# Side-chain requirements for a minibinder against UPF0102 protein AMJ77_05700

The target is UPF0102 protein AMJ77_05700, from Chloroflexota.

Target sequence: MKPGRRDLGAFGERVAAAHLEAKGYRIRARNFRCREGEIDIVAEDGDSLVFVEVRTRRGDAFGSPAESVTEAKERRLLTVARAYLQQHNDVPPNQRIDVVAVKLSRGRLLVVEHIEGAIADRELD

Starting minibinder sequence: MEELIKLAKEYVKKKGYDEAVIKYDEEEDDGVYYLLIVKDKTAIVLIGEDLEELEEVLKELMKE

Here is the predicted structure of the unmutated complex.
Amino acid sequence: MKPGRRDLGAFGERVAAAHLEAKGYRIRARNFRCREGEIDIVAEDGDSLVFVEVRTRRGDAFGSPAESVTEAKERRLLTVARAYLQQHNDVPPNQRIDVVAVKLSRGRLLVVEHIEGAIADRELD
Amino acid sequence: MEELIKLAKEYVKKKGYDEAVIKYDEEEDDGVYYLLIVKDKTAIVLIGEDLEELEEVLKELMKE
């Protein structure tokens, strides 16, 4: 069975969520949205609140690192993350923004790469 | 289920992965099973419509 092409992004997000849960993260929200944009996943990793951007693509080859996020996308993610923090006072004391890259490889095989702290979080302070 | 778990644990040990986790995704089409083989910052995820298909995919991966 193959993922459908019109649902590739949603499928990638479900795979990313499954990966995070397998690592012991607790999912707090999916598709959190404010006026300035959205964050795909908000999760807890121990004492850290983690905002996750999911990047999904098809590929015929193995294991490339996740591509970089544009400066404009970084600013939007930071803005949305700040909006989440303003709405929720009961969060872990540390925060970071991660990228999870999901690559469809050989039909029924995917490769997931989790880049912790992929976007600088100094602006969240 | 038990046979798949045993094979997955063997692969984890052989290749030096950290663990293998099976999850069911009800929302993907008619439902799919994931076998997540996790190490640190990466994972290999196998997909099957049932546990026998996952086992076959895993066995094929184990030949590589």
């Amino acid at each position: 069975m193959k993922p459908g092409r019109r649902d590739l992004g949603a499928f990638g997000e479900r795979v990313a969520a499954a990966h995070l849960e397998a690592k012991g993260y607790r999912i707090r929200a999916r598709n959190f949205r404010c006026r300035e944009g959205e964050i795909d996943i908000v999760a807890e990793d121990g004492d850290s609140l983690v905002f996750v951007e999911v990047r999904t693509r098809r590929g015929d080859a193995f294991g490339s690192p996740a591509e970089s996020v544009t400066e404009a996308k970084e600013r939007r993610l930071l803005t949305v993350a700040r909006a989440y923090l303003q709405q929720h006072n009961d969060v872990p004391p540390n925060q970071r923004i991660d990228v999870v890259a999901v690559k469809l490889s050989r039909g029924r095989l995917l490769v997931v790469e989790h880049i912790e702290g992929a976007i600088a979080d100094r602006e969240l302070d | 289920m038990e046979e798949l778990i045993k094979l997955a644990k063997e692969y984890v040990k052989k290749k030096g992965y950290d663990e293998a986790v099976i999850k069911y995704d009800e929302e993907e089409d008619d439902g799919v099973y994931y076998l997540l083989i996790v190490k640190d910052k990466t994972a290999i995820v196998l997909i099957g419509e049932d546990l026998e298909e996952l086992e076959e995919v895993l066995k094929e991966l184990m030949k590589e």

All structures and effects on binding described here are computed, and none has been tested by experiment.

## The binder's third strand and the neighbouring loops

The first design combines V32F, A43M, V45I and I47D. In the starting binder, Val32 has no lasting contact with the target, while Ala43, Val45 and Ile47 form backbone hydrogen bonds with target Val112, Leu110 and Arg108, respectively. Val45 also rests against target Leu110, and Ile47 against Phe11, Arg108 and Leu110. Taken as a whole, this variant is predicted to bind far less tightly than the starting design, which remains the running best. It cannot be placed reliably on the target. Charge in a hydrophobic site and added bulk along the paired strand are plausible causes, but their effects cannot be separated.

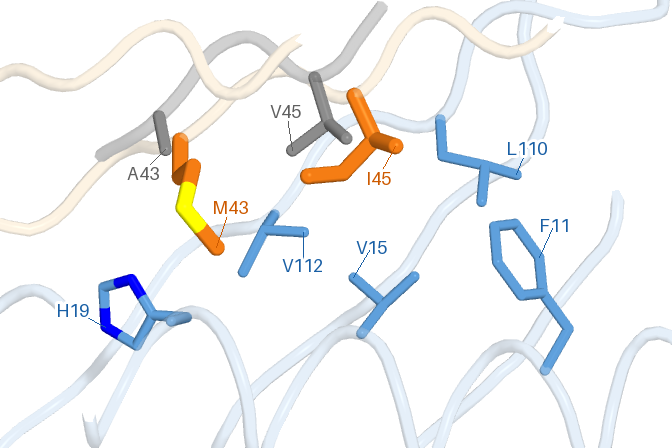
V45I and A43M, with old side chains in gray, new ones in orange, and target Phe11, Val15, His19, Leu110 and Val112 in blue. These views use one predicted model apiece and draw its polar contacts as dashes; the text goes by what most predictions agree on, which may be fewer bonds.

The next design carries E27H, V38P, I47V and E64R. Binder Glu27 lies against target Arg14, Val38 grazes target His19, Ala22 and Lys23, and Glu64 forms a salt bridge with target Arg106; Ile47 sits as described above. Together, the changes are expected to leave binding about as it is, and they are not kept. His27 still meets Arg14, and Val47 holds Arg108 while releasing Phe11 and Leu110. Pro38 and Arg64 make no persistent contact. New packing of binder Thr42 on target Glu113, and of Val45 on target Val15, may offset the losses.

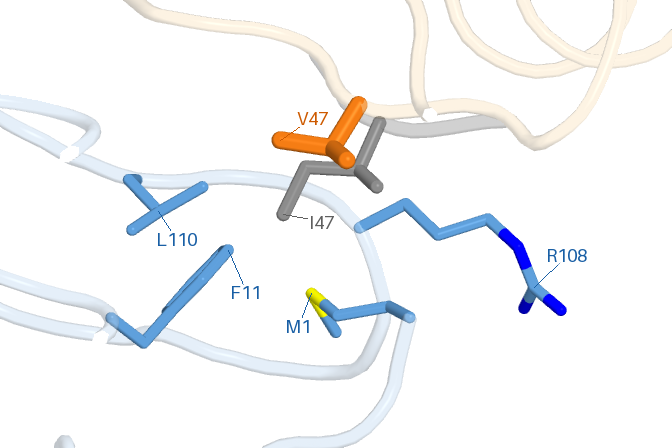
I47V beside target Met1, Phe11, Arg108 and Leu110.

Another design pairs I47V with E19K, in the binder's first strand, where Glu19 only brushes target Ala22. With these changes, the running best is predicted to be outperformed, so both are carried forward. Lys19 donates a hydrogen bond to the backbone of Ala22. Val47 keeps its backbone bond to target Arg108 but gives up the isoleucine's packing, and binder Val45 gains contact with target Val15. The benefit could come from the new hydrogen bond or from a better seated strand, since neither change is tested alone.

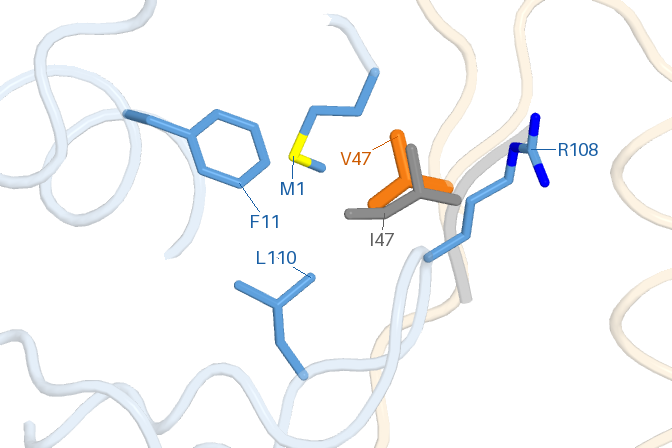
I47V with target Met1, Phe11, Arg108 and Leu110.

E28K and K41R alter two binder loops. Glu28 lies against target Phe11 and Arg14, forming a salt bridge with the latter, and Lys41 pairs its backbone with that of target His114. Benchmarked against the running best, the variant ranks about equally for predicted binding and is set aside. Arg41 preserves the backbone bond, Lys28 has no stable partner, and binder Val47 reaches Phe11. The Glu28 salt bridge appears dispensable, perhaps because binder Asp25 also pairs with Arg14.

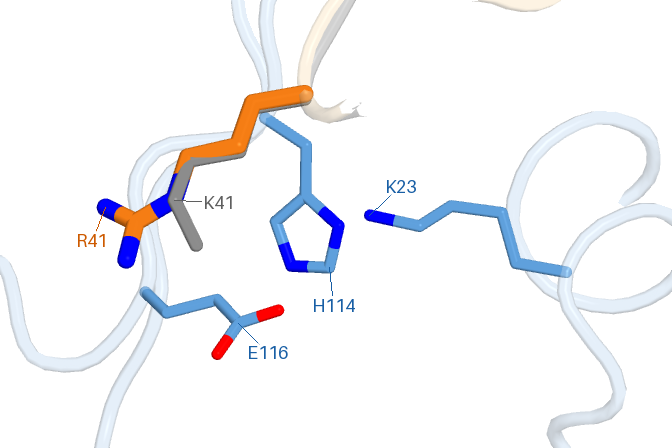
K41R near target Lys23, His114 and Glu116.

A43V enlarges a third-strand residue whose only contact is its backbone bond to target Val112. This change greatly weakens the modelled affinity and is not retained. The bond survives and Val43 now presses on target His19, but packing is lost between binder Val45 and target Val15, and between binder Glu28 and target Arg14. The branched side chain probably props the strand away from the target helix.

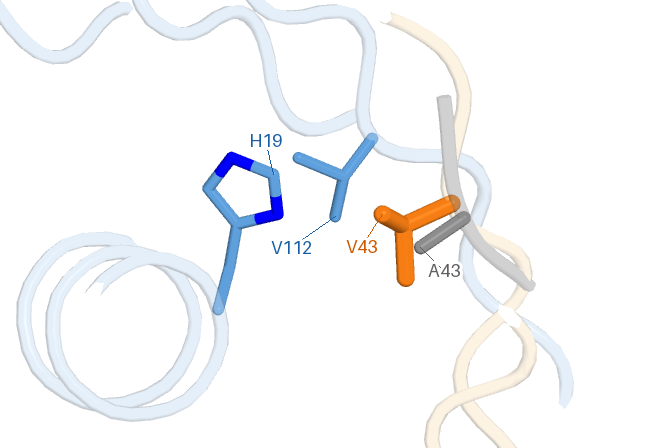
A43V beside target His19 and Val112.

A43I replaces the same backbone-bonded alanine with a longer branched residue. The direction of predicted binding is steeply downward, and Ala43 stays. Ile43 likewise touches target His19 and keeps the bond to Val112, while binder Lys23 loses its packing on target Glu21. These two single changes suggest that there is little room here, and that an added contact can cost more than it returns.

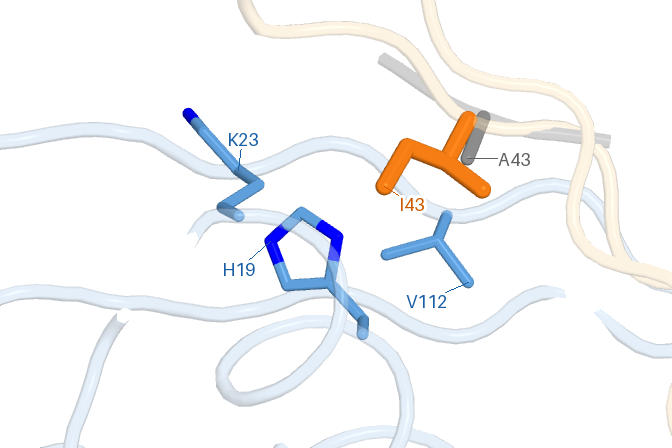
A43I beside target His19, Lys23 and Val112.

T42S and V47P alter opposite ends of the third strand. Binder Thr42 makes only glancing contact with target His19, Val112 and Glu113, and Val47 bonds to the backbone of target Arg108. This variant is predicted to bind less tightly than the running best, and it is dropped. Ser42 remains peripheral. Pro47 nestles against target Phe11 and Leu110, but the backbone bond disappears, as does some packing by binder Glu28, Tyr34 and Glu53. Proline lacks an amide hydrogen and suits strands poorly, making it the likelier cause, although it is not tested separately.

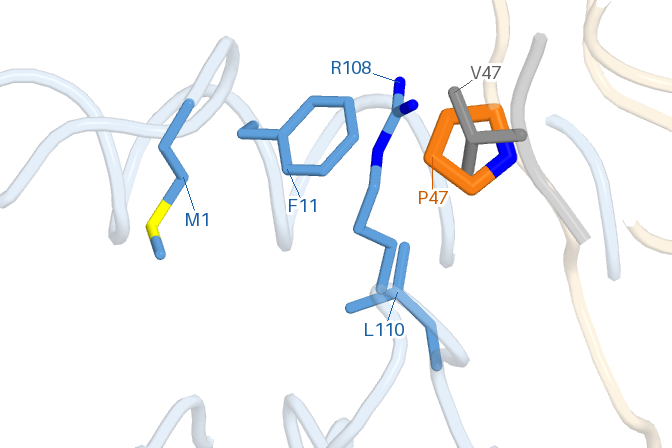
V47P among target Met1, Phe11, Arg108 and Leu110.

## The face against the target helix

Y34F removes a hydroxyl from the binder's second strand, where Tyr34 covers target Phe11, Val15 and Ala18. The change is expected to improve binding and joins the running best. Phe34 keeps these contacts and adds target Arg14, while binder Val47 gains Phe11. The nearby binder loop also changes partners: Glu28 lets go of Phe11 and Arg14, Glu27 settles against Arg14, and the Asp30 backbone bonds to it. A plain phenyl ring probably suits this nonpolar patch because there is no hydroxyl to strip of water.

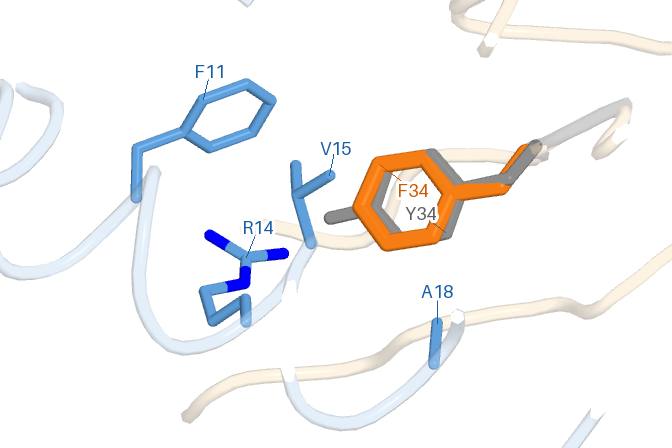
Y34F against target Phe11, Arg14, Val15 and Ala18.

E27D shortens the binder loop residue that now both lies against target Arg14 and forms a salt bridge with it. With this change, the running best is predicted to be roughly matched, and it stays in place. Asp27 keeps both interactions and adds a salt bridge to target Arg6, but Arg14 loses its backbone bond from binder Asp30 and its contact with Phe34. The gains and losses may cancel.

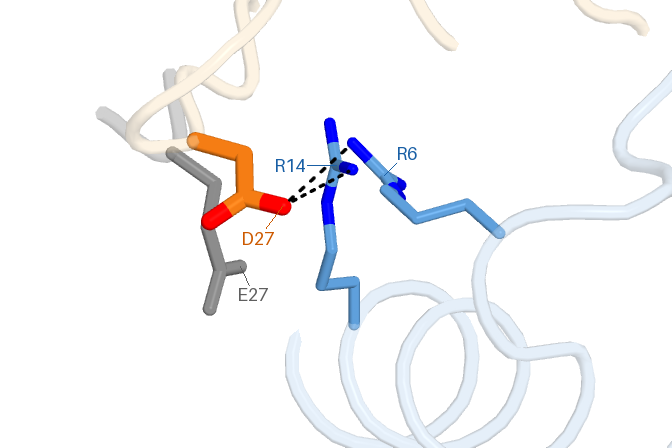
E27D near target Arg6 and Arg14.

The next design combines D40E, V45Y, L46A and V47I. The backbone of binder Asp40 bonds to target Lys23. Val45, Leu46 and Val47 touch target Val15, Leu109 and Phe11, respectively, and the valines also pair with the target backbone. Against the running best, the variant ranks far lower for predicted binding and is discarded. No trustworthy arrangement of the complex emerges. Tyrosine may overfill the space beside Val15, and alanine would offer Leu109 little surface, but no single change can be blamed.

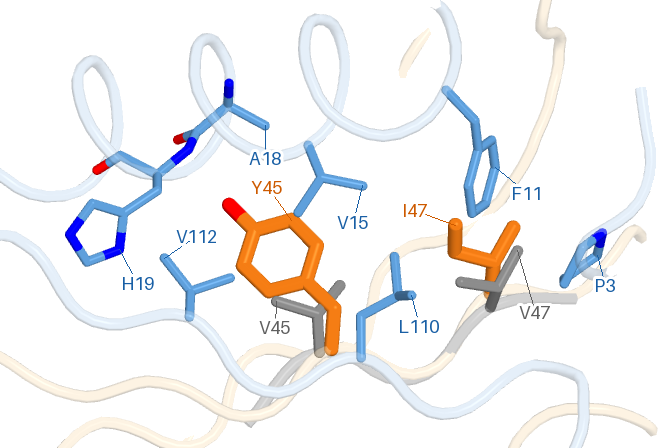
V45Y and V47I with target residues including Phe11, Val15, His19, Leu110 and Val112.

L36I moves the branch point of a second-strand side chain that rests on target Ala18 and His19. It leaves the computed affinity essentially unchanged and is not adopted here. Ile36 keeps Ala18 and trades His19 for Ala22. Binder Leu61 gains target Leu109, while Phe34 loses target Arg14. The site seems to accept either aliphatic shape.

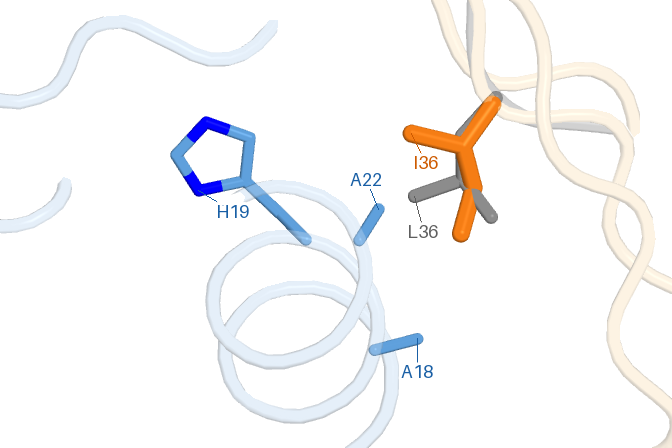
L36I against target Ala18, His19 and Ala22.

A further design joins E27D and L36I with K19E and V38I. In the running best, Lys19 bonds to the backbone of target Ala22, Glu27 pairs with target Arg14, Leu36 covers target Ala18 and His19, and Val38 scarcely reaches target Ala22 and Lys23. Predicted binding moves upward, and all four changes are carried forward. Ile36 now spans Ala18, His19 and Ala22, Ile38 also meets Ala22, and binder Val47 gains packing on target Arg108. Asp27 holds Arg14, although that arginine again loses the Asp30 backbone bond and the Phe34 contact.

Glu19 gives up the hydrogen bond to Ala22, which therefore seems inessential. Because E27D and L36I are each about neutral alone, fuller hydrophobic coverage around Ala22 is an attractive explanation, but the gain belongs to the combination.

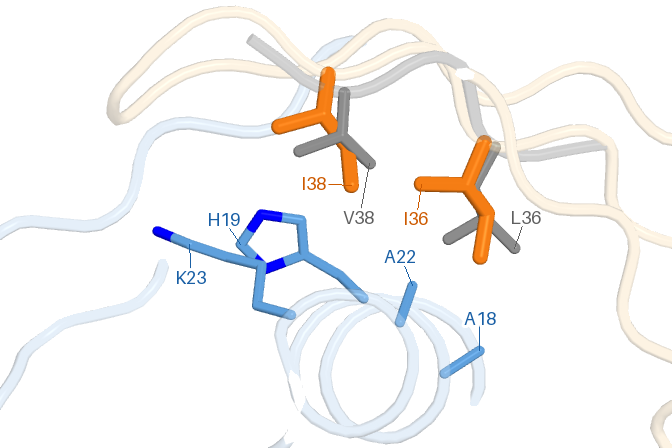
L36I and V38I beside target Ala18, His19, Ala22 and Lys23.

## The polar rim

T42K lengthens a binder side chain that only skims target Val112 and Glu113. Taken alone, this variant is expected to bind about as tightly as the running best, and Thr42 is retained. Lys42 lies against Glu113 without forming a salt bridge. Contact between flexible, probably well solvated side chains may be worth little, even when their charges are opposite.

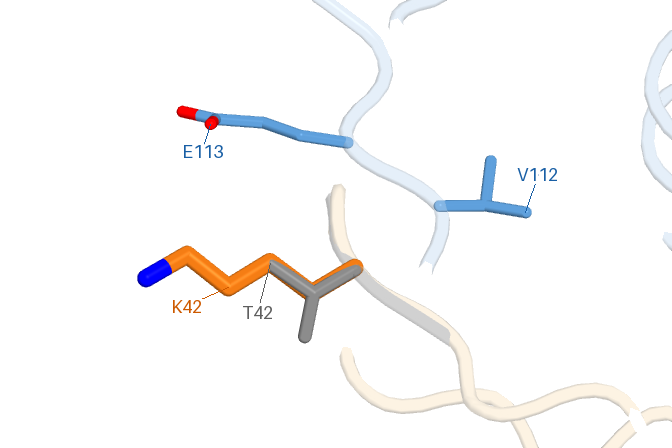
T42K beside target Val112 and Glu113.

E26R and D40N remove two acidic groups from the binder. Glu26 is marginally in touch with target Arg14, as is Asp40 with target Lys23. The pair is expected to leave binding much as it is and is not kept. Arg26 and Asn40 are just as loosely engaged, which may explain why the shift in charge matters so little.

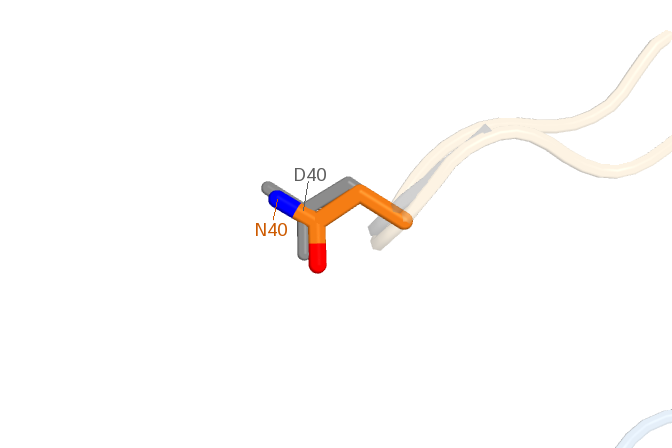
D40N, with no target residue close enough to be drawn.

D27E restores the longer acid where binder Asp27 has both packing and a salt bridge with target Arg14. If this change is made, the running best is predicted to be about equalled, so Asp27 remains. Glu27 keeps the packing without the salt bridge. The backbone of binder Asp30 regains its bond to Arg14, while Asp25 no longer lies against that residue. The acidic loop appears to have several comparable ways of holding the arginine.

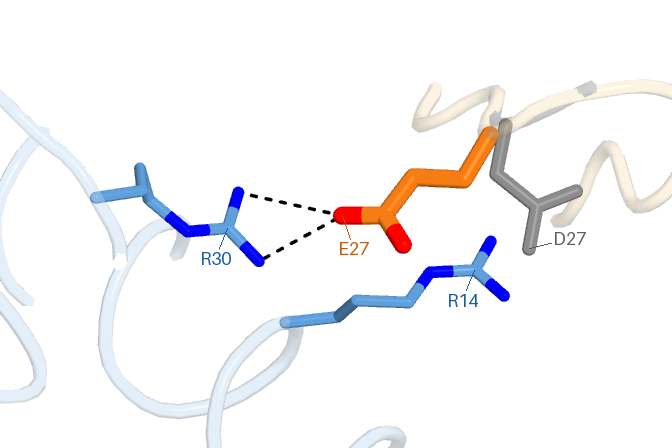
D27E near target Arg14 and Arg30.

## Across the binder's sheet

V32I, I36F, T42V and A43F alter the second and third strands together. Binder Val32 touches target Met1, and Ile36 covers target Ala18, His19 and Ala22. Thr42 lies at the fringe of target Val112 and Glu113, and Ala43 bonds to the Val112 backbone. Compared with the running best, the variant ranks far lower for modelled binding and is rejected. Its position on the target is too uncertain to assign contacts. Phe43 is a natural suspect given the results with valine and isoleucine, although the other changes may contribute.

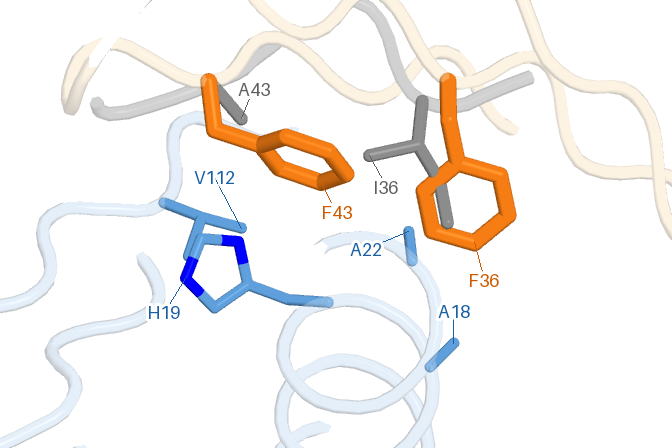
A43F and I36F with target Ala18, His19, Ala22 and Val112.

Another design combines K23Y, D25N, I36F and E49D. Binder Lys23 lies across target Ala18 and Glu21, forming a salt bridge with the latter, and Asp25 pairs similarly with target Arg14. Ile36 covers the helix as before, while Glu49 touches target Met1 and bonds to its backbone. These changes greatly weaken the predicted affinity, and none is kept.

Tyr23 and Asn25 retain their partners, with hydrogen bonds replacing the salt bridges, and Asp49 leaves Met1 and merely grazes target Arg108. Phe36 touches the same residues as Ile36, and binder Val45 gains packing on target Leu110, but binder Val21 and Ile38 both lose target Ala22. Lost charge pairing and a ring that lifts the sheet off the helix are both plausible causes.

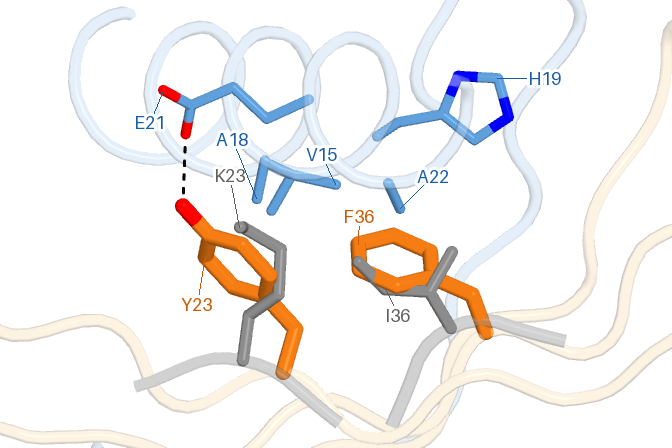
I36F and K23Y against target Val15, Ala18, His19, Glu21 and Ala22.

## The interface as a whole

The best design overall is the one produced by K19E, E27D, L36I and V38I. It differs from the start by E27D, Y34F, L36I, V38I and I47V, is predicted to bind far better, and has a confidently modelled interface.

Final sequence: MEELIKLAKEYVKKKGYDEAVIKYDEDEDDGVYFLIIIKDKTAIVLVGEDLEELEEVLKELMKE

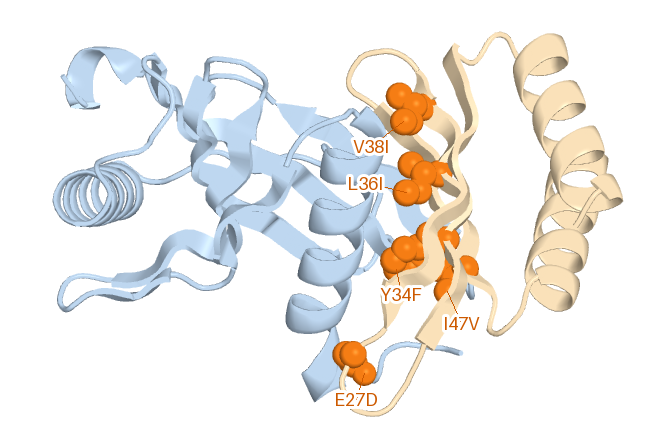
The whole final complex, with the target in pale blue, the binder in pale orange and side chains that differ from the start as orange spheres.

The predictions favor a binder that pairs with the target's strand while covering the adjacent helix. The backbones of binder residues 41, 43, 45 and 47 bond to target His114, Val112, Leu110 and Arg108, and binder Ile44 and Leu46 cover target Leu109. Along this strand, alanine is clearly preferred among the residues tried at 43, and valine serves well at 45 and 47. Over the helix, the models favor phenylalanine at 34, against target Phe11, Val15 and Ala18, and medium-sized aliphatic residues at 36 and 38, near target Ala22. The advantage of isoleucine at those two positions appears only in combination with other changes.

Around this core, the best design offers Lys23 to target Glu21 and aspartates at 25, 27 and 30 to target Arg14. Either acid serves at 27, and the polar changes tried at binder positions 26, 28, 40, 41 and, for lysine, 42 make little predicted difference. The firmest warning is against added bulk at 43. With less certainty, because the evidence comes from combined changes, the predictions also disfavor proline or aspartate at 47, aromatic rings at 36 or 45, and loss of the charges at 23 and 25.